Target, a ribosomal protein/NADH dehydrogenase domain-containing protein from flowering plants (Mesangiospermae), possibly a single domain of it: MFLLQLLNLLRFLYIQRPERVRVEMAWRGNLSRNLKELRVLFCQTSPASAQTREFVQKNYKDLKTLNPRFPILIRECSGVEPQLWARYDMGMEKSVYLEGLTEPQITKMLEELVKGGVAAKA

Starting binder, a 120-residue nanobody: QVQLVETGGGLVQAGGSLRLSCAASGNFYLLNRLGWFRQAPGKQRELVAAIRRSGKPDYADSVKGRFTISRDNTKGSVYLQMNSLKPEDTAVYYCAAPKVITSSGRFDYWGRGTQVTVSS

The site spans a target strand (E93 to Y97), loop residues E81, L98, E99 and L101, and a helical face from Q105 to G116. The binder reaches it with its three binding loops, CDR1, CDR2 and CDR3. Residues are numbered sequentially along each chain, not by an antibody scheme, and every swap is in the binder. All structures and outcomes here come from computer prediction rather than measurement. Each round is compared with the parent sequence, the best design up to that point.

Round 1. What does L30P in CDR1 do?

Result: Computed binding goes down. Binder L30 grazes target L101 and Q105, whereas proline makes no lasting contact. Proline also restricts the backbone, which may suit this loop poorly. The swap is dropped.

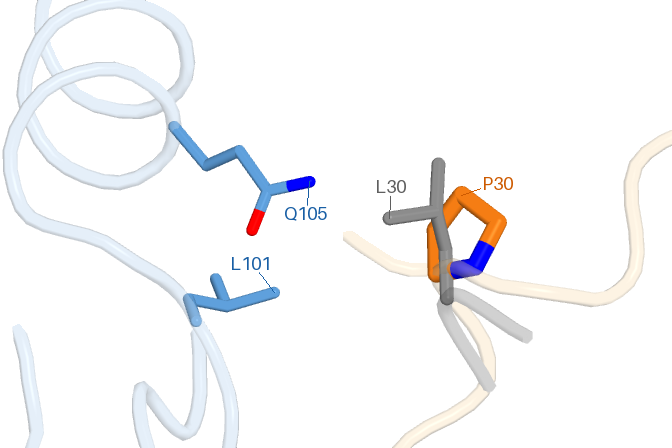
L30P beside target L101 and Q105, with the old side chain gray, the new one orange and target residues blue. Dashes in these pictures mark polar contacts in a single prediction; the discussion ignores those that don't recur across predictions.

Round 2. How do Y29F and R33I, both in CDR1, fare together?

Result: The calculation strongly disfavors the pair, and the binder can no longer be placed reliably. In the parent sequence, Y29 only brushes target Q105 and R33 has no stable partner on the target. Such sparse contacts do not explain the loss, and neither swap can be blamed individually.

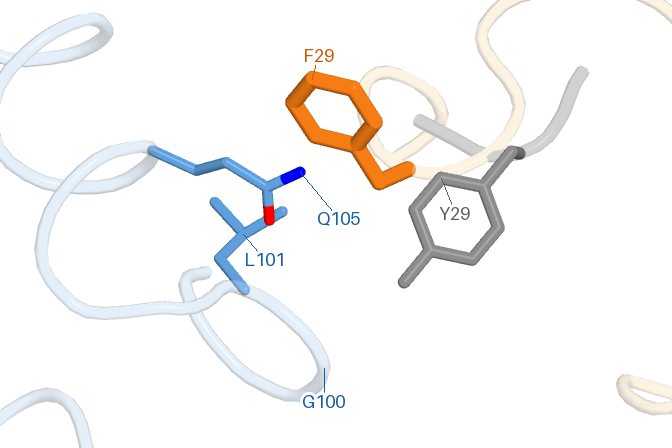
Y29F with target G100, L101 and Q105.

Round 3. What happens with R53I in CDR2 and K99I in CDR3?

Result: The modelled interaction gets much weaker, with no dependable pose. Binder R53 hydrogen-bonds to the backbone of target Y97 and E99 and lies against G100 and L101. Isoleucine's side chain cannot make those bonds. Binder K99 has no consistent target contact at this stage.

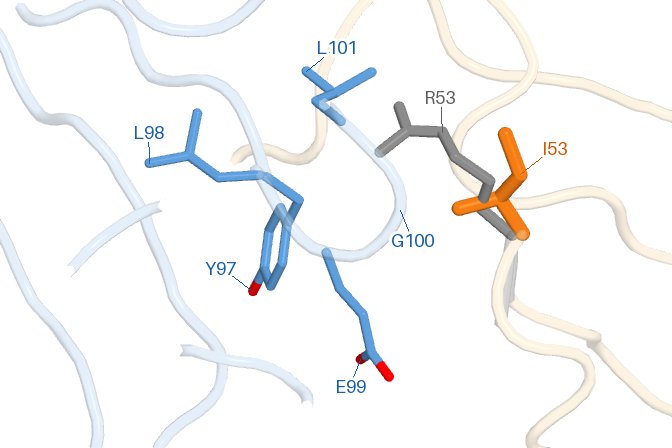
R53I, laid onto the earlier pose, with target Y97 to L101.

Round 4. What if R53I comes with L34V in CDR1 and V100L in CDR3?

Result: This combination is expected to hurt badly, and its placement is uncertain. In the parent sequence, L34 makes no regular target contact and V100 just skims target S95, V96 and M109. Losing the arginine's hydrogen bonds is a plausible cause, though the swaps cannot be separated here.

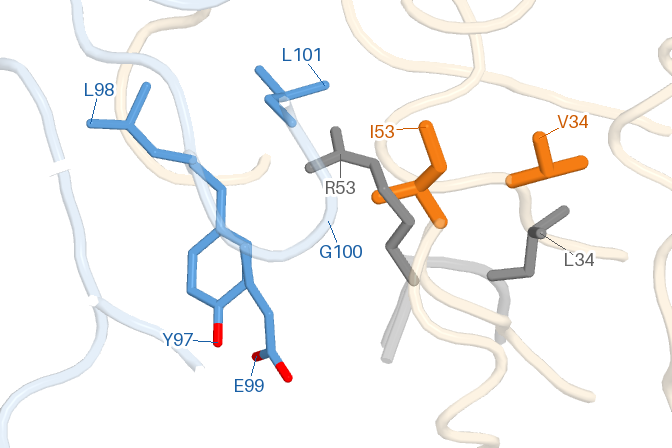
R53I and L34V with target Y97 to L101.

Round 5. And the combination of Y29F, L34V and R53I?

Result: Computed binding falls sharply, again without a trustworthy pose. The two CDR1 swaps alter residues that have little or no contact with the target, so suspicion stays on the change at binder position 53.

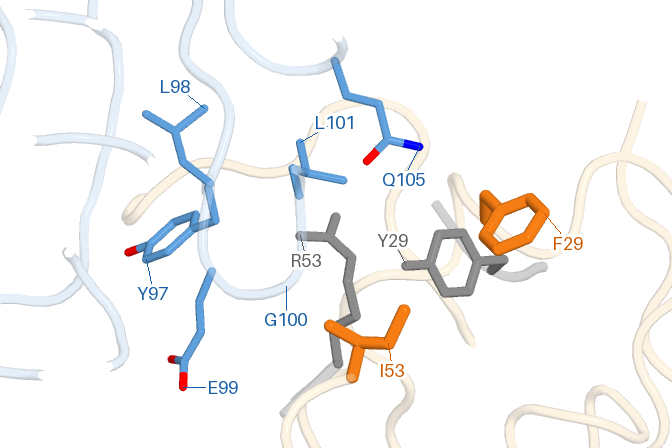
R53I and Y29F, laid onto the earlier pose, with target Y97 to L101 and Q105.

Round 6. What does R53I do by itself?

Result: It is heavily disfavored by the calculation. This swap alone is enough to unsettle the pose, which suggests that the starting design depends on the arginine's hold on the backbone of target Y97 and E99. The starting design remains the parent sequence.

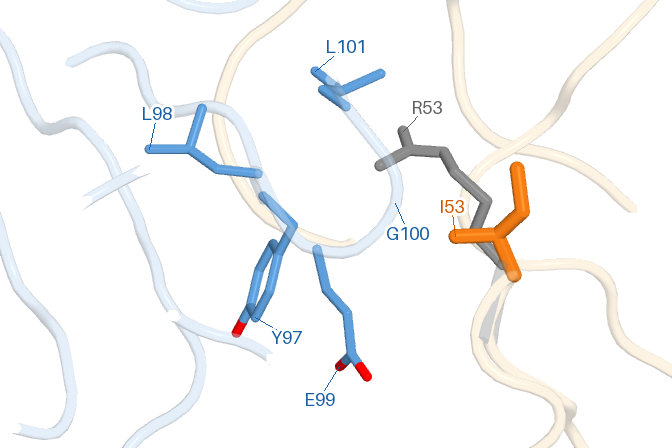
R53I, laid onto the earlier pose, with target Y97 to L101.

Round 7. What comes of pairing Y29F with P98V in CDR3?

Result: The modelled interaction gets stronger, and both swaps are carried forward. The pose shifts. Where tyrosine only brushed target Q105, binder F29 rests against L101, Q105 and K108, a surface that plausibly suits a ring with no hydroxyl to bury. Binder position 98 has no persistent target contact before or after, though removing proline may free the loop. The credit belongs to the pair.

In the new pose, binder N32 gains packing on target V96 and a hydrogen bond to the Y97 backbone, and binder R52 also hydrogen-bonds to Y97. Binder R53 lets go of target G100 and the E99 backbone, while binder I101 leaves target K94.

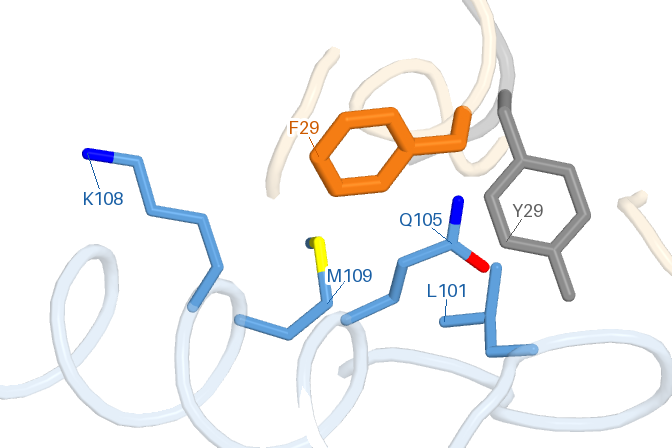
Y29F, with the old binder laid onto the new pose, beside target L101, Q105, K108 and M109.

Round 8. How does CDR3 respond to V100W and I101Y?

Result: The pair is expected to hurt and is not kept. Tryptophan retains the valine's contacts with target K94, V96 and L113 and adds M109 and E112. Tyrosine, like isoleucine, pairs its backbone with target S95 and lies against Y97. Binder L30 picks up target M109 and E112, but binder R53 loses its packing on Y97 and L98, and binder S54 its hydrogen bond to target E81. The bulkier CDR3 may gain contact at the expense of CDR2.

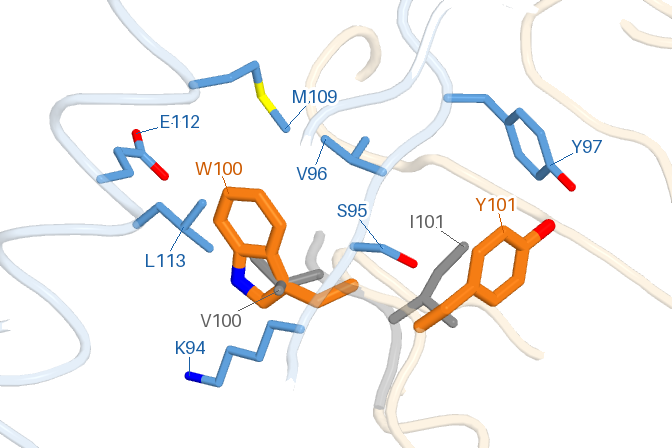
V100W and I101Y with target K94 to Y97, M109, E112 and L113.

Round 9. What is the effect of N32I in CDR1?

Result: Computed binding drops steeply, and no reliable pose remains. Binder N32 sits against target V96 and Y97 and hydrogen-bonds to the Y97 backbone. Isoleucine is similar in size but lacks the amide, so the exposed strand backbone probably needs a polar partner here. Asparagine stays.

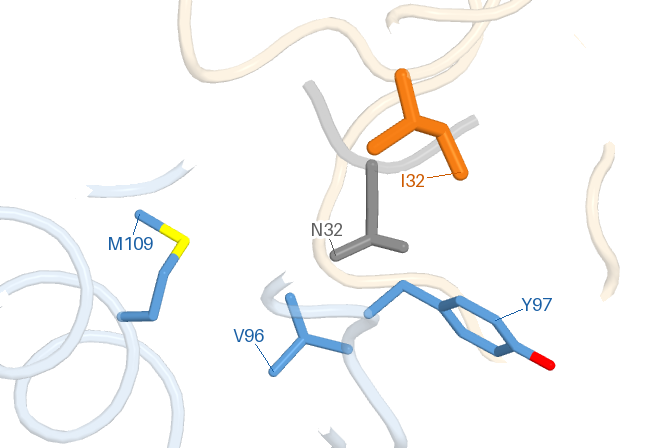
N32I with target V96, Y97 and M109.

Round 10. What does R53I do in the current parent sequence?

Result: The calculation now favors it, and it is carried forward. Isoleucine keeps the packing on target Y97 and L101, giving up L98 and the hydrogen bond to the Y97 backbone. The likely difference from round 6 is context: in the shifted pose, the arginine has already lost its bond to target E99, and binder N32 also holds the Y97 backbone. A compact hydrophobic side chain can then serve.

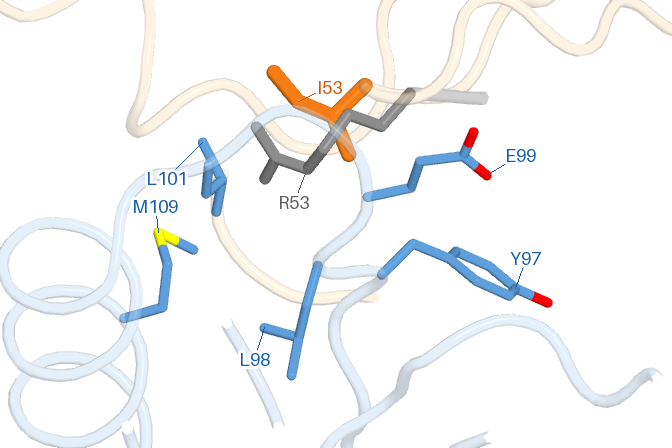
R53I with target Y97, L98, E99, L101 and M109.

Round 11. How about K56N in CDR2 with I101F in CDR3?

Result: The modelled interaction gets far weaker, so both are discarded. Binder K56 lightly touches target E81, while asparagine does not stay in contact, and binder S54 loses its hydrogen bond to E81. Phenylalanine preserves the contacts with target S95 and Y97. Less positive charge near E81 or the larger ring could be responsible.

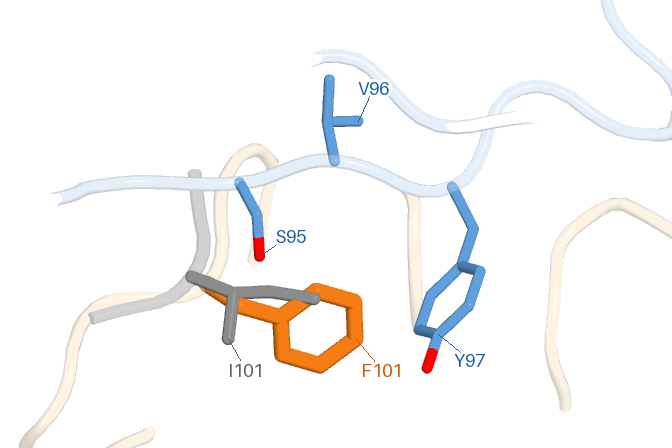
I101F with target S95, V96 and Y97.

Round 12. What follows from reversing a CDR3 charge with R106E?

Result: Computed binding is essentially unchanged. Binder R106 sits near the like-charged target K94. Glutamate should remove that repulsion, but it forms no stable contact of its own. The parent sequence keeps R106.

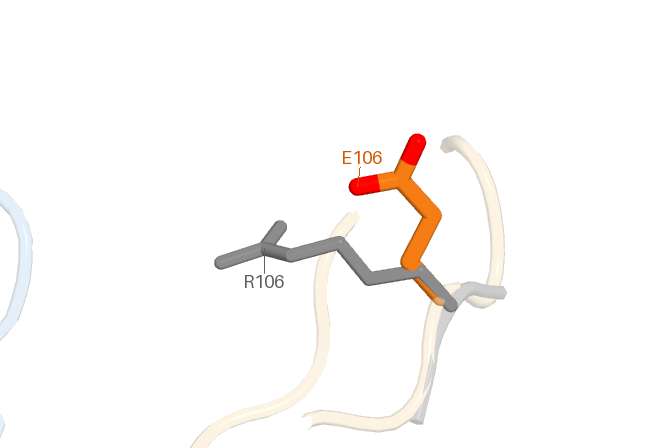
R106E, with no target residue close enough to be drawn.

Round 13. What does L34V do alone?

Result: The calculation is indifferent to it. Neither leucine nor valine engages the target steadily from this CDR1 position, and the swap is not adopted.

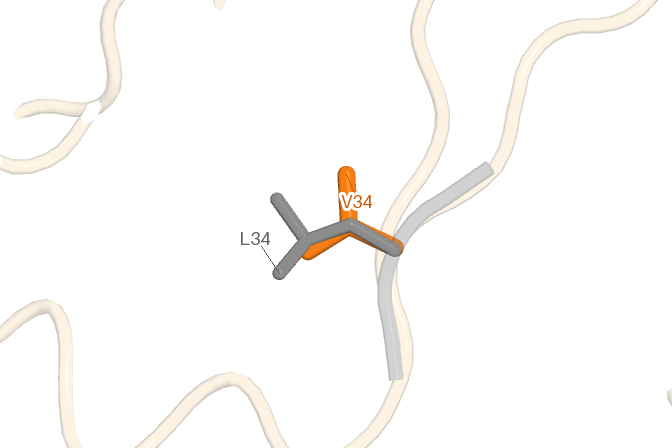
L34V, with no target residue near enough to be drawn.

Round 14. How do K99I, V100L and R106E work out together in CDR3?

Result: The modelled interaction stays about level, and the parent sequence stands. Binder K99 by now forms a salt bridge with target E112, which isoleucine replaces with simple packing. Binder L100 keeps target K94, E112 and L113 but loses V96, and E106 has no regular partner. The flat outcome could hide opposing effects.

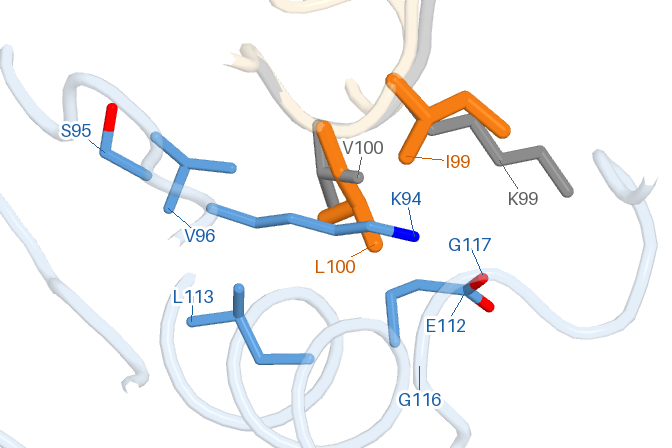
V100L and K99I with target K94 to V96, E112, L113, G116 and G117.

Round 15. And K99I without the other two?

Result: It is expected to hurt a great deal and is rejected. Isoleucine still touches target E112 but cannot pair with its charge, so the salt bridge appears important. In round 14, V100L, R106E or both presumably make up for its loss.

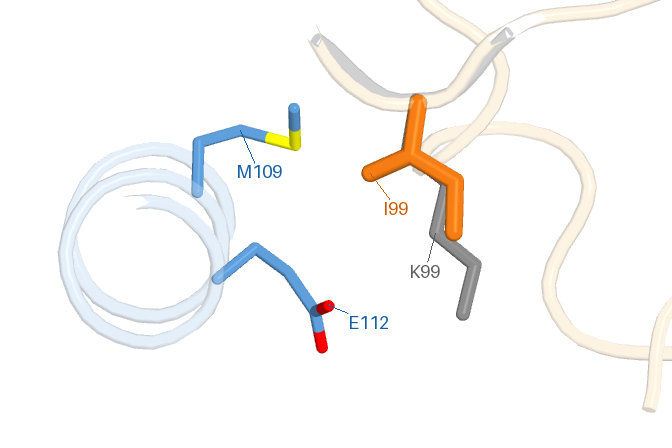
K99I with target M109 and E112.

Round 16. What happens when S54G in CDR2 joins V100L and F107Y in CDR3?

Result: Computed binding goes up, and all three swaps enter the parent sequence. Glycine gives up the serine's hydrogen bond to target E81 and only skims E81 and E99. Binder L100 lies against target K94, E112 and L113, releasing V96, and position 107 makes no steady contact with either ring. Binder F29 gains target M109 and I53 gains target E99, while binder R52 loses its hydrogen bond to Y97. The binder may be settling into a better fit, but no single swap can be credited.

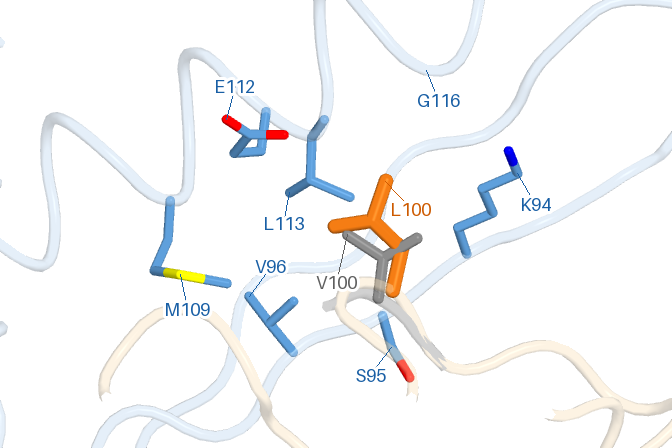
V100L with target K94 to V96, M109, E112, L113 and G116.

Round 17. What do L30W, I53W and I101Y, one in each loop, bring?

Result: The set is strongly disfavored by the calculation, which finds no convincing pose. In the parent sequence, L30 rests on target M109, I53 on Y97 and E99, and I101 on Y97 while pairing with the S95 backbone. Large rings at all these positions may crowd the interface, and none is kept.

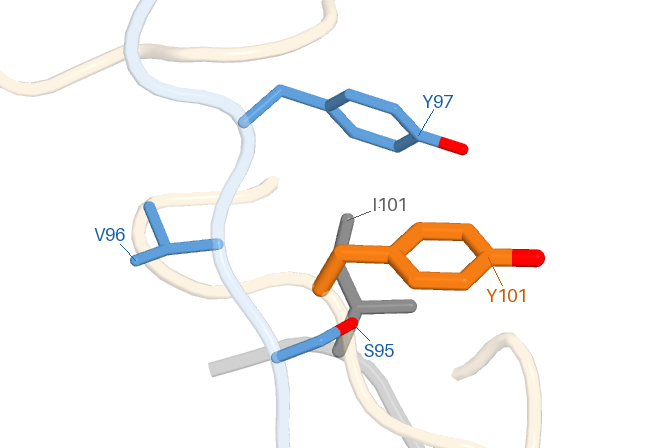
I101Y with target S95, V96 and Y97.

Round 18. What about R52N and I53L in CDR2?

Result: The modelled interaction weakens greatly, and the pair is dropped. Binder R52 has a salt bridge to target E81 and packs against Y97, whereas the shorter, neutral asparagine hydrogen-bonds to target E99 instead. Leucine at 53 touches target L101 in place of Y97 and E99, and binder F29 loses target M109. The missing charge pair is a plausible cause, though the leucine may contribute.

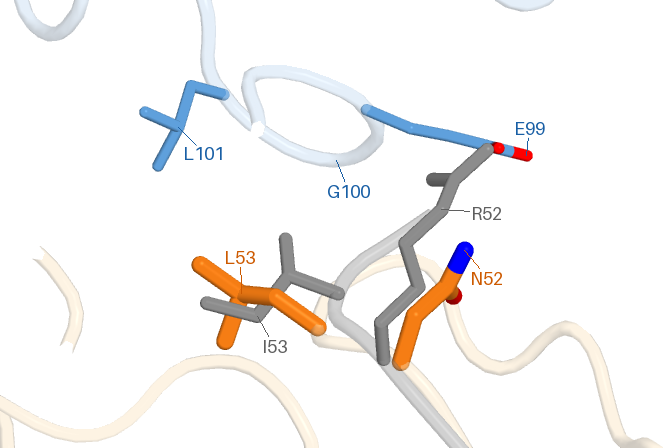
I53L and R52N, with the old binder laid onto the new pose, beside target E99, G100 and L101.

The best design overall comes from round 16 and carries Y29F, R53I, S54G, P98V, V100L and F107Y. It has a confidently modelled interface and is predicted to bind far better than the starting design.

Final sequence: QVQLVETGGGLVQAGGSLRLSCAASGNFFLLNRLGWFRQAPGKQRELVAAIRIGGKPDYADSVKGRFTISRDNTKGSVYLQMNSLKPEDTAVYYCAAVKLITSSGRYDYWGRGTQVTVSS

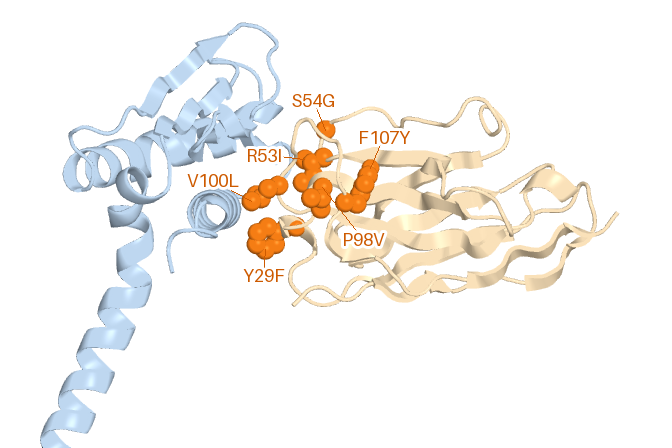
The whole final complex, with the target pale blue, the binder pale orange and side chains that differ from the start as orange spheres.

What does this target want from a binder? Along its strand, the predictions favor backbone recognition: a small amide at binder position 32 bonding to target Y97, and binder I101 pairing with target S95, with T102 resting on target K94. On the helical side they favor hydrophobic cover, with binder F29 across target L101, Q105, K108 and M109, L30 on M109, and L100 on K94, E112 and L113. Positive charges at binder R52 and K99 meet target E81 and E112. Isoleucine is favored at binder position 53, beside target Y97 and E99, but only in the shifted pose that follows Y29F and P98V.

The predictions argue against proline at binder position 30, isoleucine at 32, and removing the charge at 99 without compensation. Designs that lose R52 or put large rings at binder positions 30, 53, 100 or 101 also fare worse, although those swaps are only seen in combination with others.